# Nanobody mutations against a Kitasatospora TIR domain

A histidine on one of the target's helices meets side chains from the nanobody's framework and CDRs alike. The target is a TIR domain-containing protein from Kitasatospora, and the sequence may cover just one domain. All structures and outcomes here come from computational prediction and may differ from real binding.

Target sequence: MPAIFVNYRTGDQEAVAALLDHGLSYRFGSERVFRASKSIAPGSRYPQELIAGVRNCAVLLAVVGPRWFDVQGRDGRPAVEDPEDWPRREIAEAFAVGALVIPVLVGDTPRLRPERLPEPLAALADCQHRRLDLRTSHTDLTRIADELAALIPELAAHDTAVR

Starting nanobody: DVQLQESGGGSVQAGGSLTLSCTASGLTDSIILMGWYRQAPGKERELIATIFLEGNIHYKDSVQGRFIITRDNTGDNTKSTVTLQMNRLKPEDTAVYYCNTIGLLGLRETWGQGTRVTVSS

Numbering runs sequentially along each chain, without an antibody scheme. That histidine is target H22, near A18, L19 and Y26. A second stretch of the target, from L134 to L141, includes another histidine, H138. Every mutation is in the binder, and each trial is compared with the template, the best design so far.

## F52Q/H58Y

The CDR2 pair F52Q/H58Y is expected to hurt greatly. In the template, F52 rests against target H138 and L141, while H58 contacts target Y26 and hydrogen-bonds to H138. The variant cannot be placed reliably, and either mutation could be responsible.

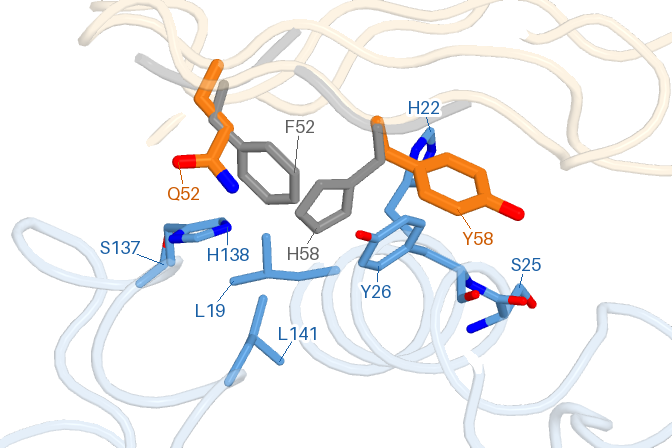
F52Q/H58Y overlaid on the earlier pose near target H22, Y26, H138 and L141, with old side chains gray, new ones orange and target residues blue. These views use one predicted model apiece and draw its polar contacts as dashes; the text counts only contacts that most of the models share.

## D29S

With D29S, predicted binding is sharply reduced. This CDR1 aspartate has no steady target contact, yet the serine variant lacks a dependable pose. The contacts do not explain the loss.

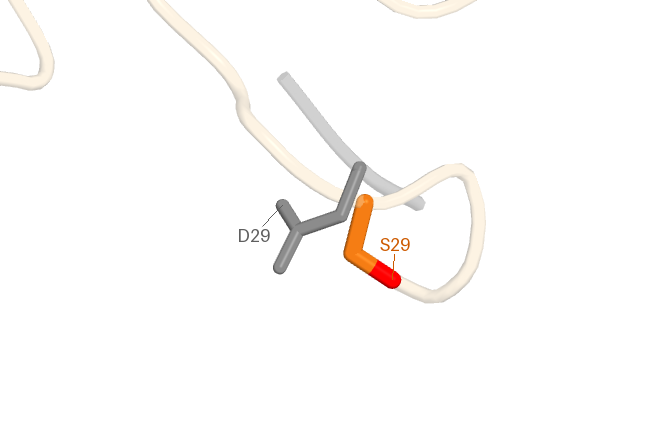
D29S overlaid on the earlier pose, with no target residue close enough to draw.

## F52M

F52M comes out far behind in the prediction. The ring lying against target H138 and L141 becomes a flexible chain, and the binding pose becomes uncertain. Methionine is also hydrophobic, so the site probably needs a broad, rigid face as well.

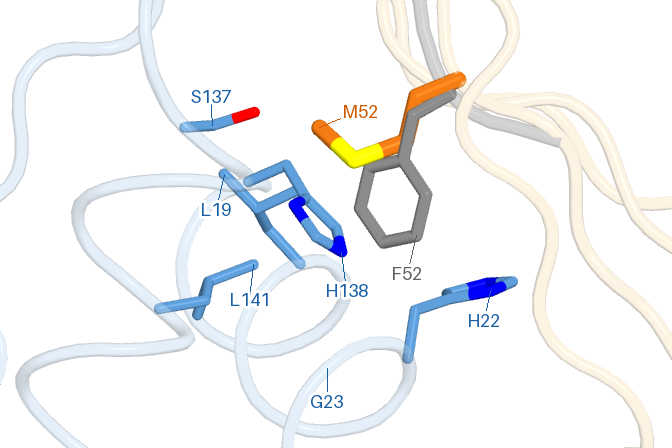
F52M overlaid on the earlier pose, among target L19, H22, H138 and L141.

## N56F

N56F leaves predicted binding essentially unchanged. Asparagine and phenylalanine both lie against target H138, and the larger CDR2 side chain finds no further partner. The template keeps N56.

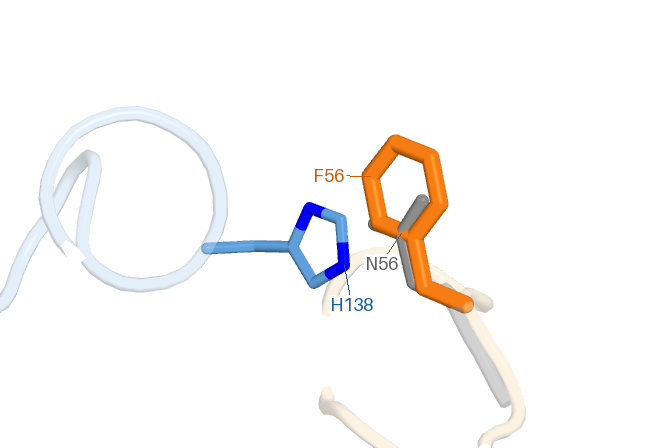
N56F beside target H138.

## L33S

L33S is expected to reduce affinity. The CDR1 leucine covers target L19 and H22, whereas the serine variant has no reliable pose. A small polar side chain probably leaves this patch of helix poorly covered.

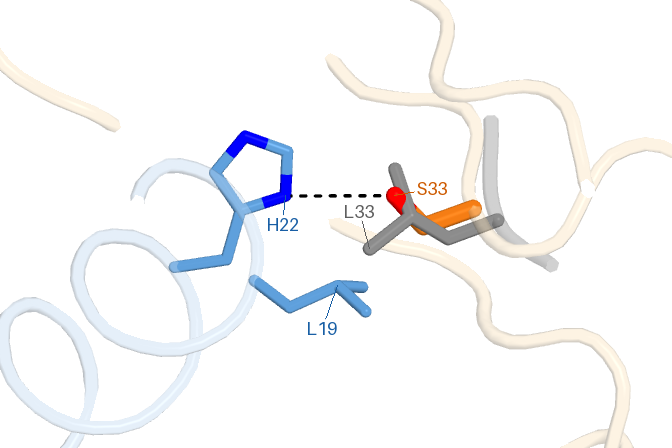
L33S with target L19 and H22.

## F52W

Predicted binding is improved by F52W. Tryptophan keeps the contacts with target H138 and L141 and also reaches L19 and G23, so its larger ring seems to bridge the two halves of the site.

Nearby, binder L53 gains contact with target R135, and E54 forms hydrogen bonds to the backbone and side chain of T139. Binder Y37 loses its hydrogen bond to target R35, T50 loses its bond to H22, and L47 loses contact with H22. W52 enters the template.

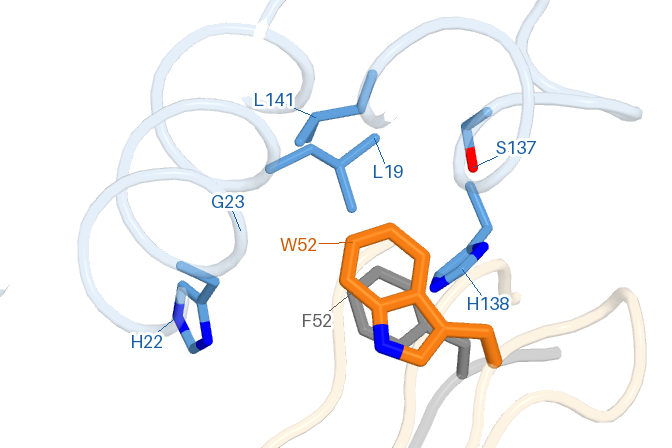
F52W among target L19, H22, G23, H138 and L141.

## I32N

I32N is expected to hurt badly. The CDR1 isoleucine now sits against target L19 and L134, and with asparagine no trustworthy pose emerges. A polar amide is presumably a poor partner for these leucines.

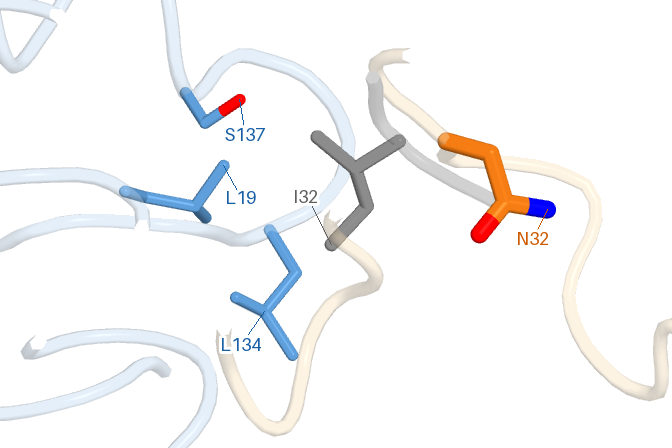
I32N overlaid on the earlier pose, near target L19, L134 and S137.

## W52Y/N56T

W52Y/N56T is far inferior by the predicted score. It replaces both the tryptophan spanning target L19, G23, H138 and L141 and an asparagine that now hydrogen-bonds to H138. The variant's placement is uncertain, and the two effects cannot be separated.

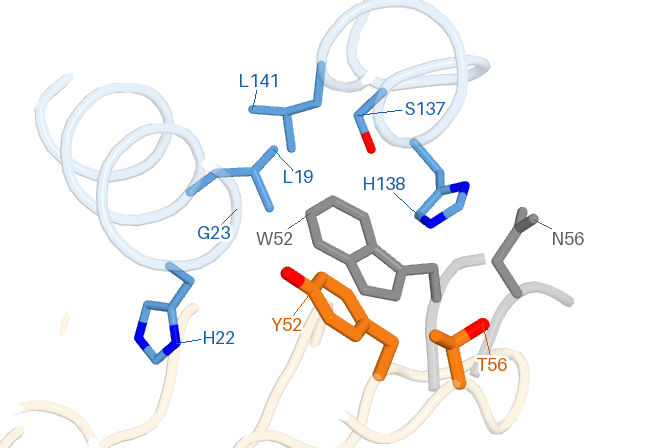
W52Y/N56T near target L19, G23, H138 and L141.

## N56I

N56I comes out behind in the prediction. Isoleucine still touches target H138 but cannot make asparagine's hydrogen bond. New contacts from binder H58 to H138 and from N100 to H22 do not compensate. The missing bond may matter here, since the neutral N56F trial used a template that lacked it.

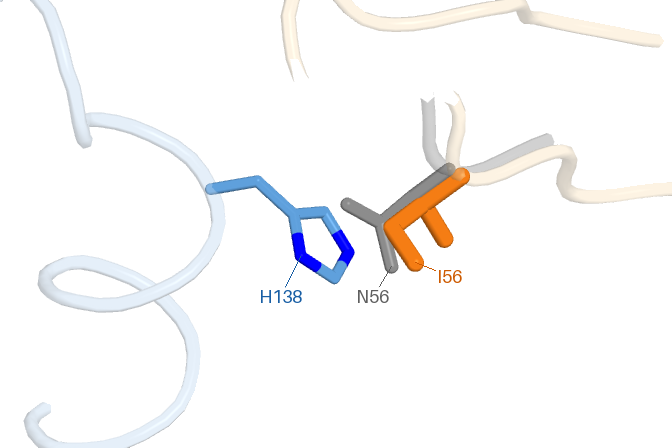
N56I beside target H138.

## L53E/L104I

Predicted binding falls steeply with L53E/L104I. In CDR2, L53 lies along target R135, but glutamate makes no steady contact despite its complementary charge. In CDR3, L104 contacts target L134, while isoleucine only grazes R135. Binder W52 also loses G23 and L141, and E109 loses a hydrogen bond to H22. Neither mutation can be singled out.

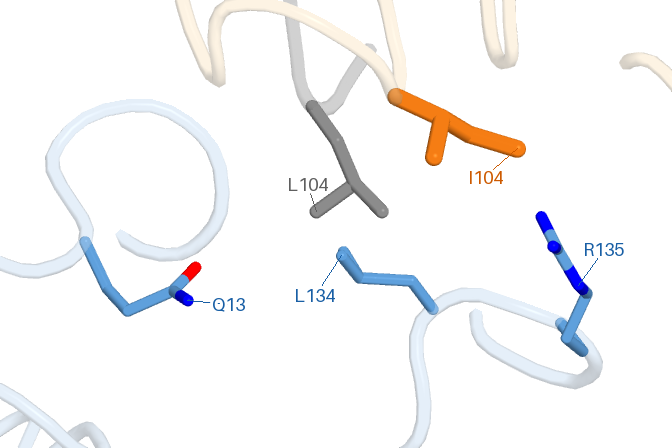
L104I near target Q13, L134 and R135.

## H58M

H58M is expected to reduce affinity greatly. Methionine keeps the contact with target Y26 but gives up the hydrogen bond to H138. Binder W52 trades G23 for S137, and L47 and N100 gain contacts with H22. The result suggests that position 58 needs a polar group for H138.

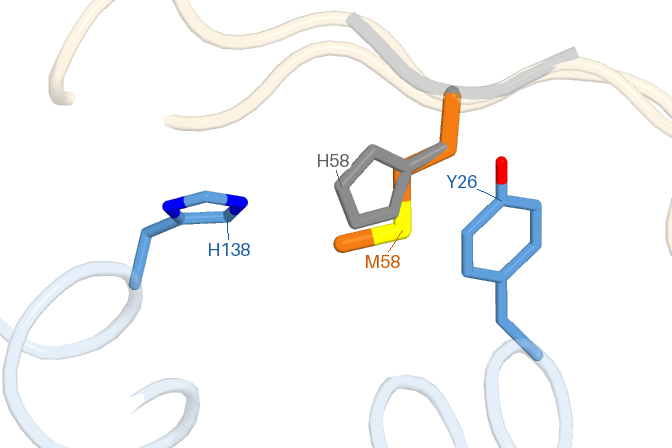
H58M with target Y26 and H138.

## N100H/L107Q

The CDR3 pair N100H/L107Q is expected to help. Position 100 only brushes target H22, before and after. L107 skims target D12 through A15, whereas Q107 makes a backbone-to-backbone hydrogen bond with A15.

Elsewhere, binder D29 gains a salt bridge to target R135, and L47 meets H22 and Y26. W52 loses G23 and L141, and E109 loses its bond to H22. The benefit cannot be assigned to either mutation, and both join the template.

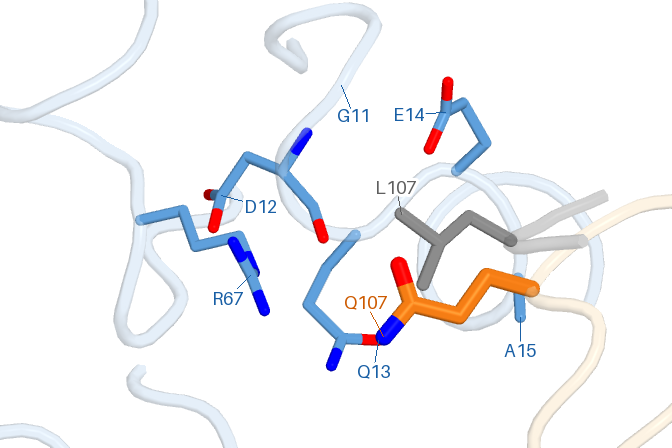
L107Q near target D12, Q13, E14 and A15.

## L33F/E109S

Predicted binding is reduced with L33F/E109S. Phenylalanine keeps leucine's contacts with target L19 and H22. Serine, however, gives up the CDR3 glutamate's salt bridge to R35 and its contact with A18, and just grazes A15.

Binder W52 regains G23 and L141 and H58 settles against H138, but the D29 salt bridge goes, as do the contacts of I32 with L19 and L47 with Y26. Losing the charge at 109 is a plausible cause, though the larger ring at 33 may contribute.

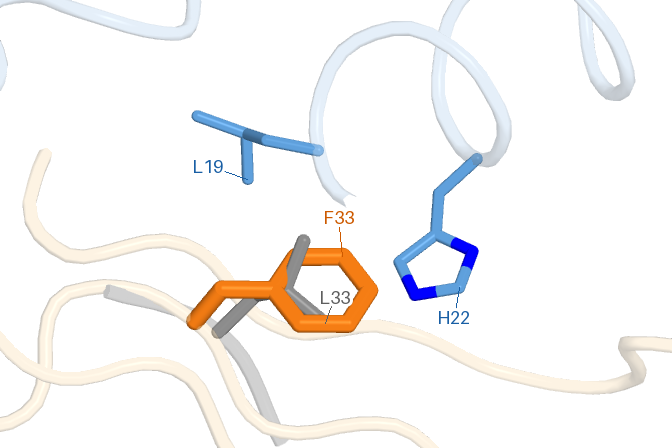
L33F with target L19 and H22.

## L53F

L53F is inferior by the predicted score. Phenylalanine lies against target R135 as leucine does, but binder D29 loses its salt bridge to that arginine and Q107 its backbone bond to A15. The bulkier ring may disturb the fit around R135.

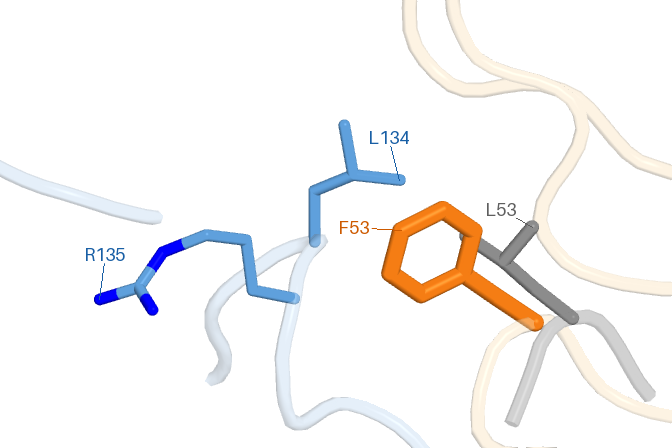
L53F near target L134 and R135.

## H58E

H58E is expected to enhance affinity. Like histidine, glutamate contacts target Y26 and hydrogen-bonds to H138, the bond that methionine could not make. A carboxylate may be a better partner for the target's imidazole, although the contacts alone do not explain the gain. It comes despite the loss of binder D61's salt bridge to target R163 and Q107's backbone bond to A15. E58 is carried forward.

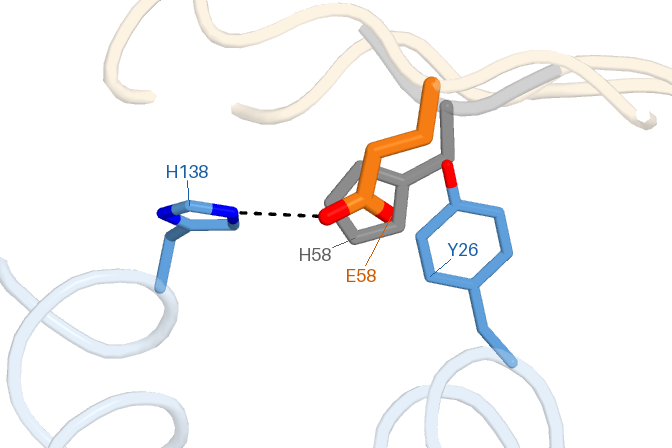
H58E with target Y26 and H138.

## I32L

Predicted binding is about the same with I32L. Leucine keeps the contact with target L19 and adds L134, while binder W52 loses S137. Set beside I32N, this suggests that hydrophobic character matters more here than branching. The template retains I32.

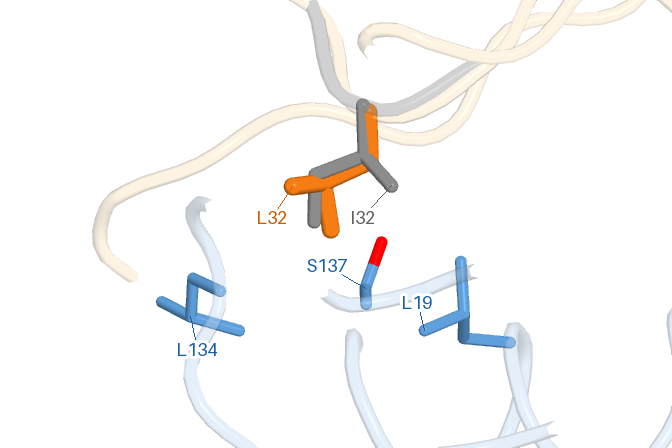
I32L near target L19, L134 and S137.

## L104V

L104V comes out roughly level in the prediction. The shorter valine still reaches target L134, so leucine's extra length appears dispensable. L104 stays in the template.

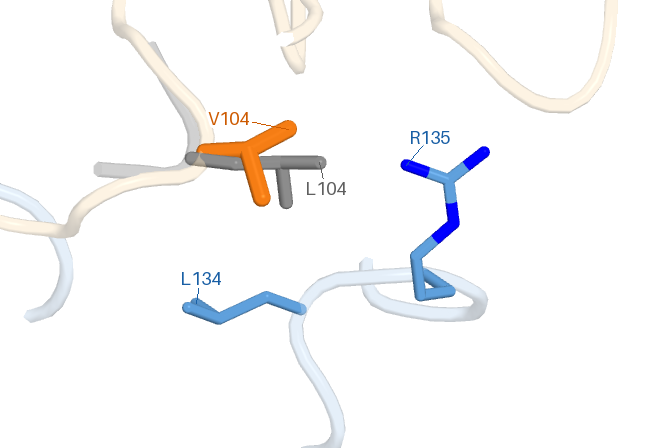
L104V near target L134 and R135.

## The final design

The best design carries F52W/H58E/N100H/L107Q. It comes out far ahead of the starting nanobody in the prediction, and its interface is modelled with confidence.

Final sequence: DVQLQESGGGSVQAGGSLTLSCTASGLTDSIILMGWYRQAPGKERELIATIWLEGNIEYKDSVQGRFIITRDNTGDNTKSTVTLQMNRLKPEDTAVYYCHTIGLLGQRETWGQGTRVTVSS

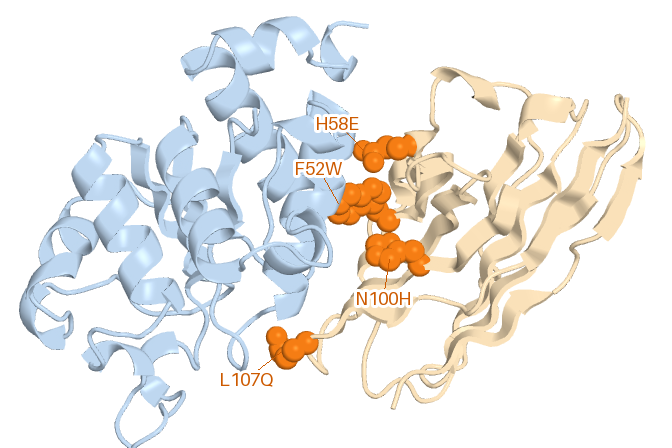
The final complex, with the target pale blue, the binder pale orange and side chains that differ from the start as orange spheres.

## What this target wants

The predictions favor a large aromatic residue at binder position 52, with tryptophan, the best tried, spanning target L19, S137 and H138. Around H138 they favor polar partners: glutamate at 58, which also contacts Y26, and asparagine at 56. Binder E54, never mutated, hydrogen-bonds to the target backbone from S137 to T139 and to the T139 side chain.

Along the target helix, the predictions favor hydrophobic cover for L19, from isoleucine or leucine at 32 and leucine at 33. Binder Y37, L47 and T50 surround H22, and I102 covers A15, A18 and L19, though none of these was varied. Leucine or valine at 104 suits target L134, and leucine is preferred at 53. E109 pairs with target R35 and seems worth keeping, although it was never changed alone. H100 and Q107 are supported only as a pair, and neither holds a steady contact in the final model.

The predictions argue against asparagine at 32, serine at 33, methionine at 52 or 58, phenylalanine at 53 and isoleucine at 56. They also disfavor serine at 29, a reminder that a residue without a steady contact is not necessarily free to change.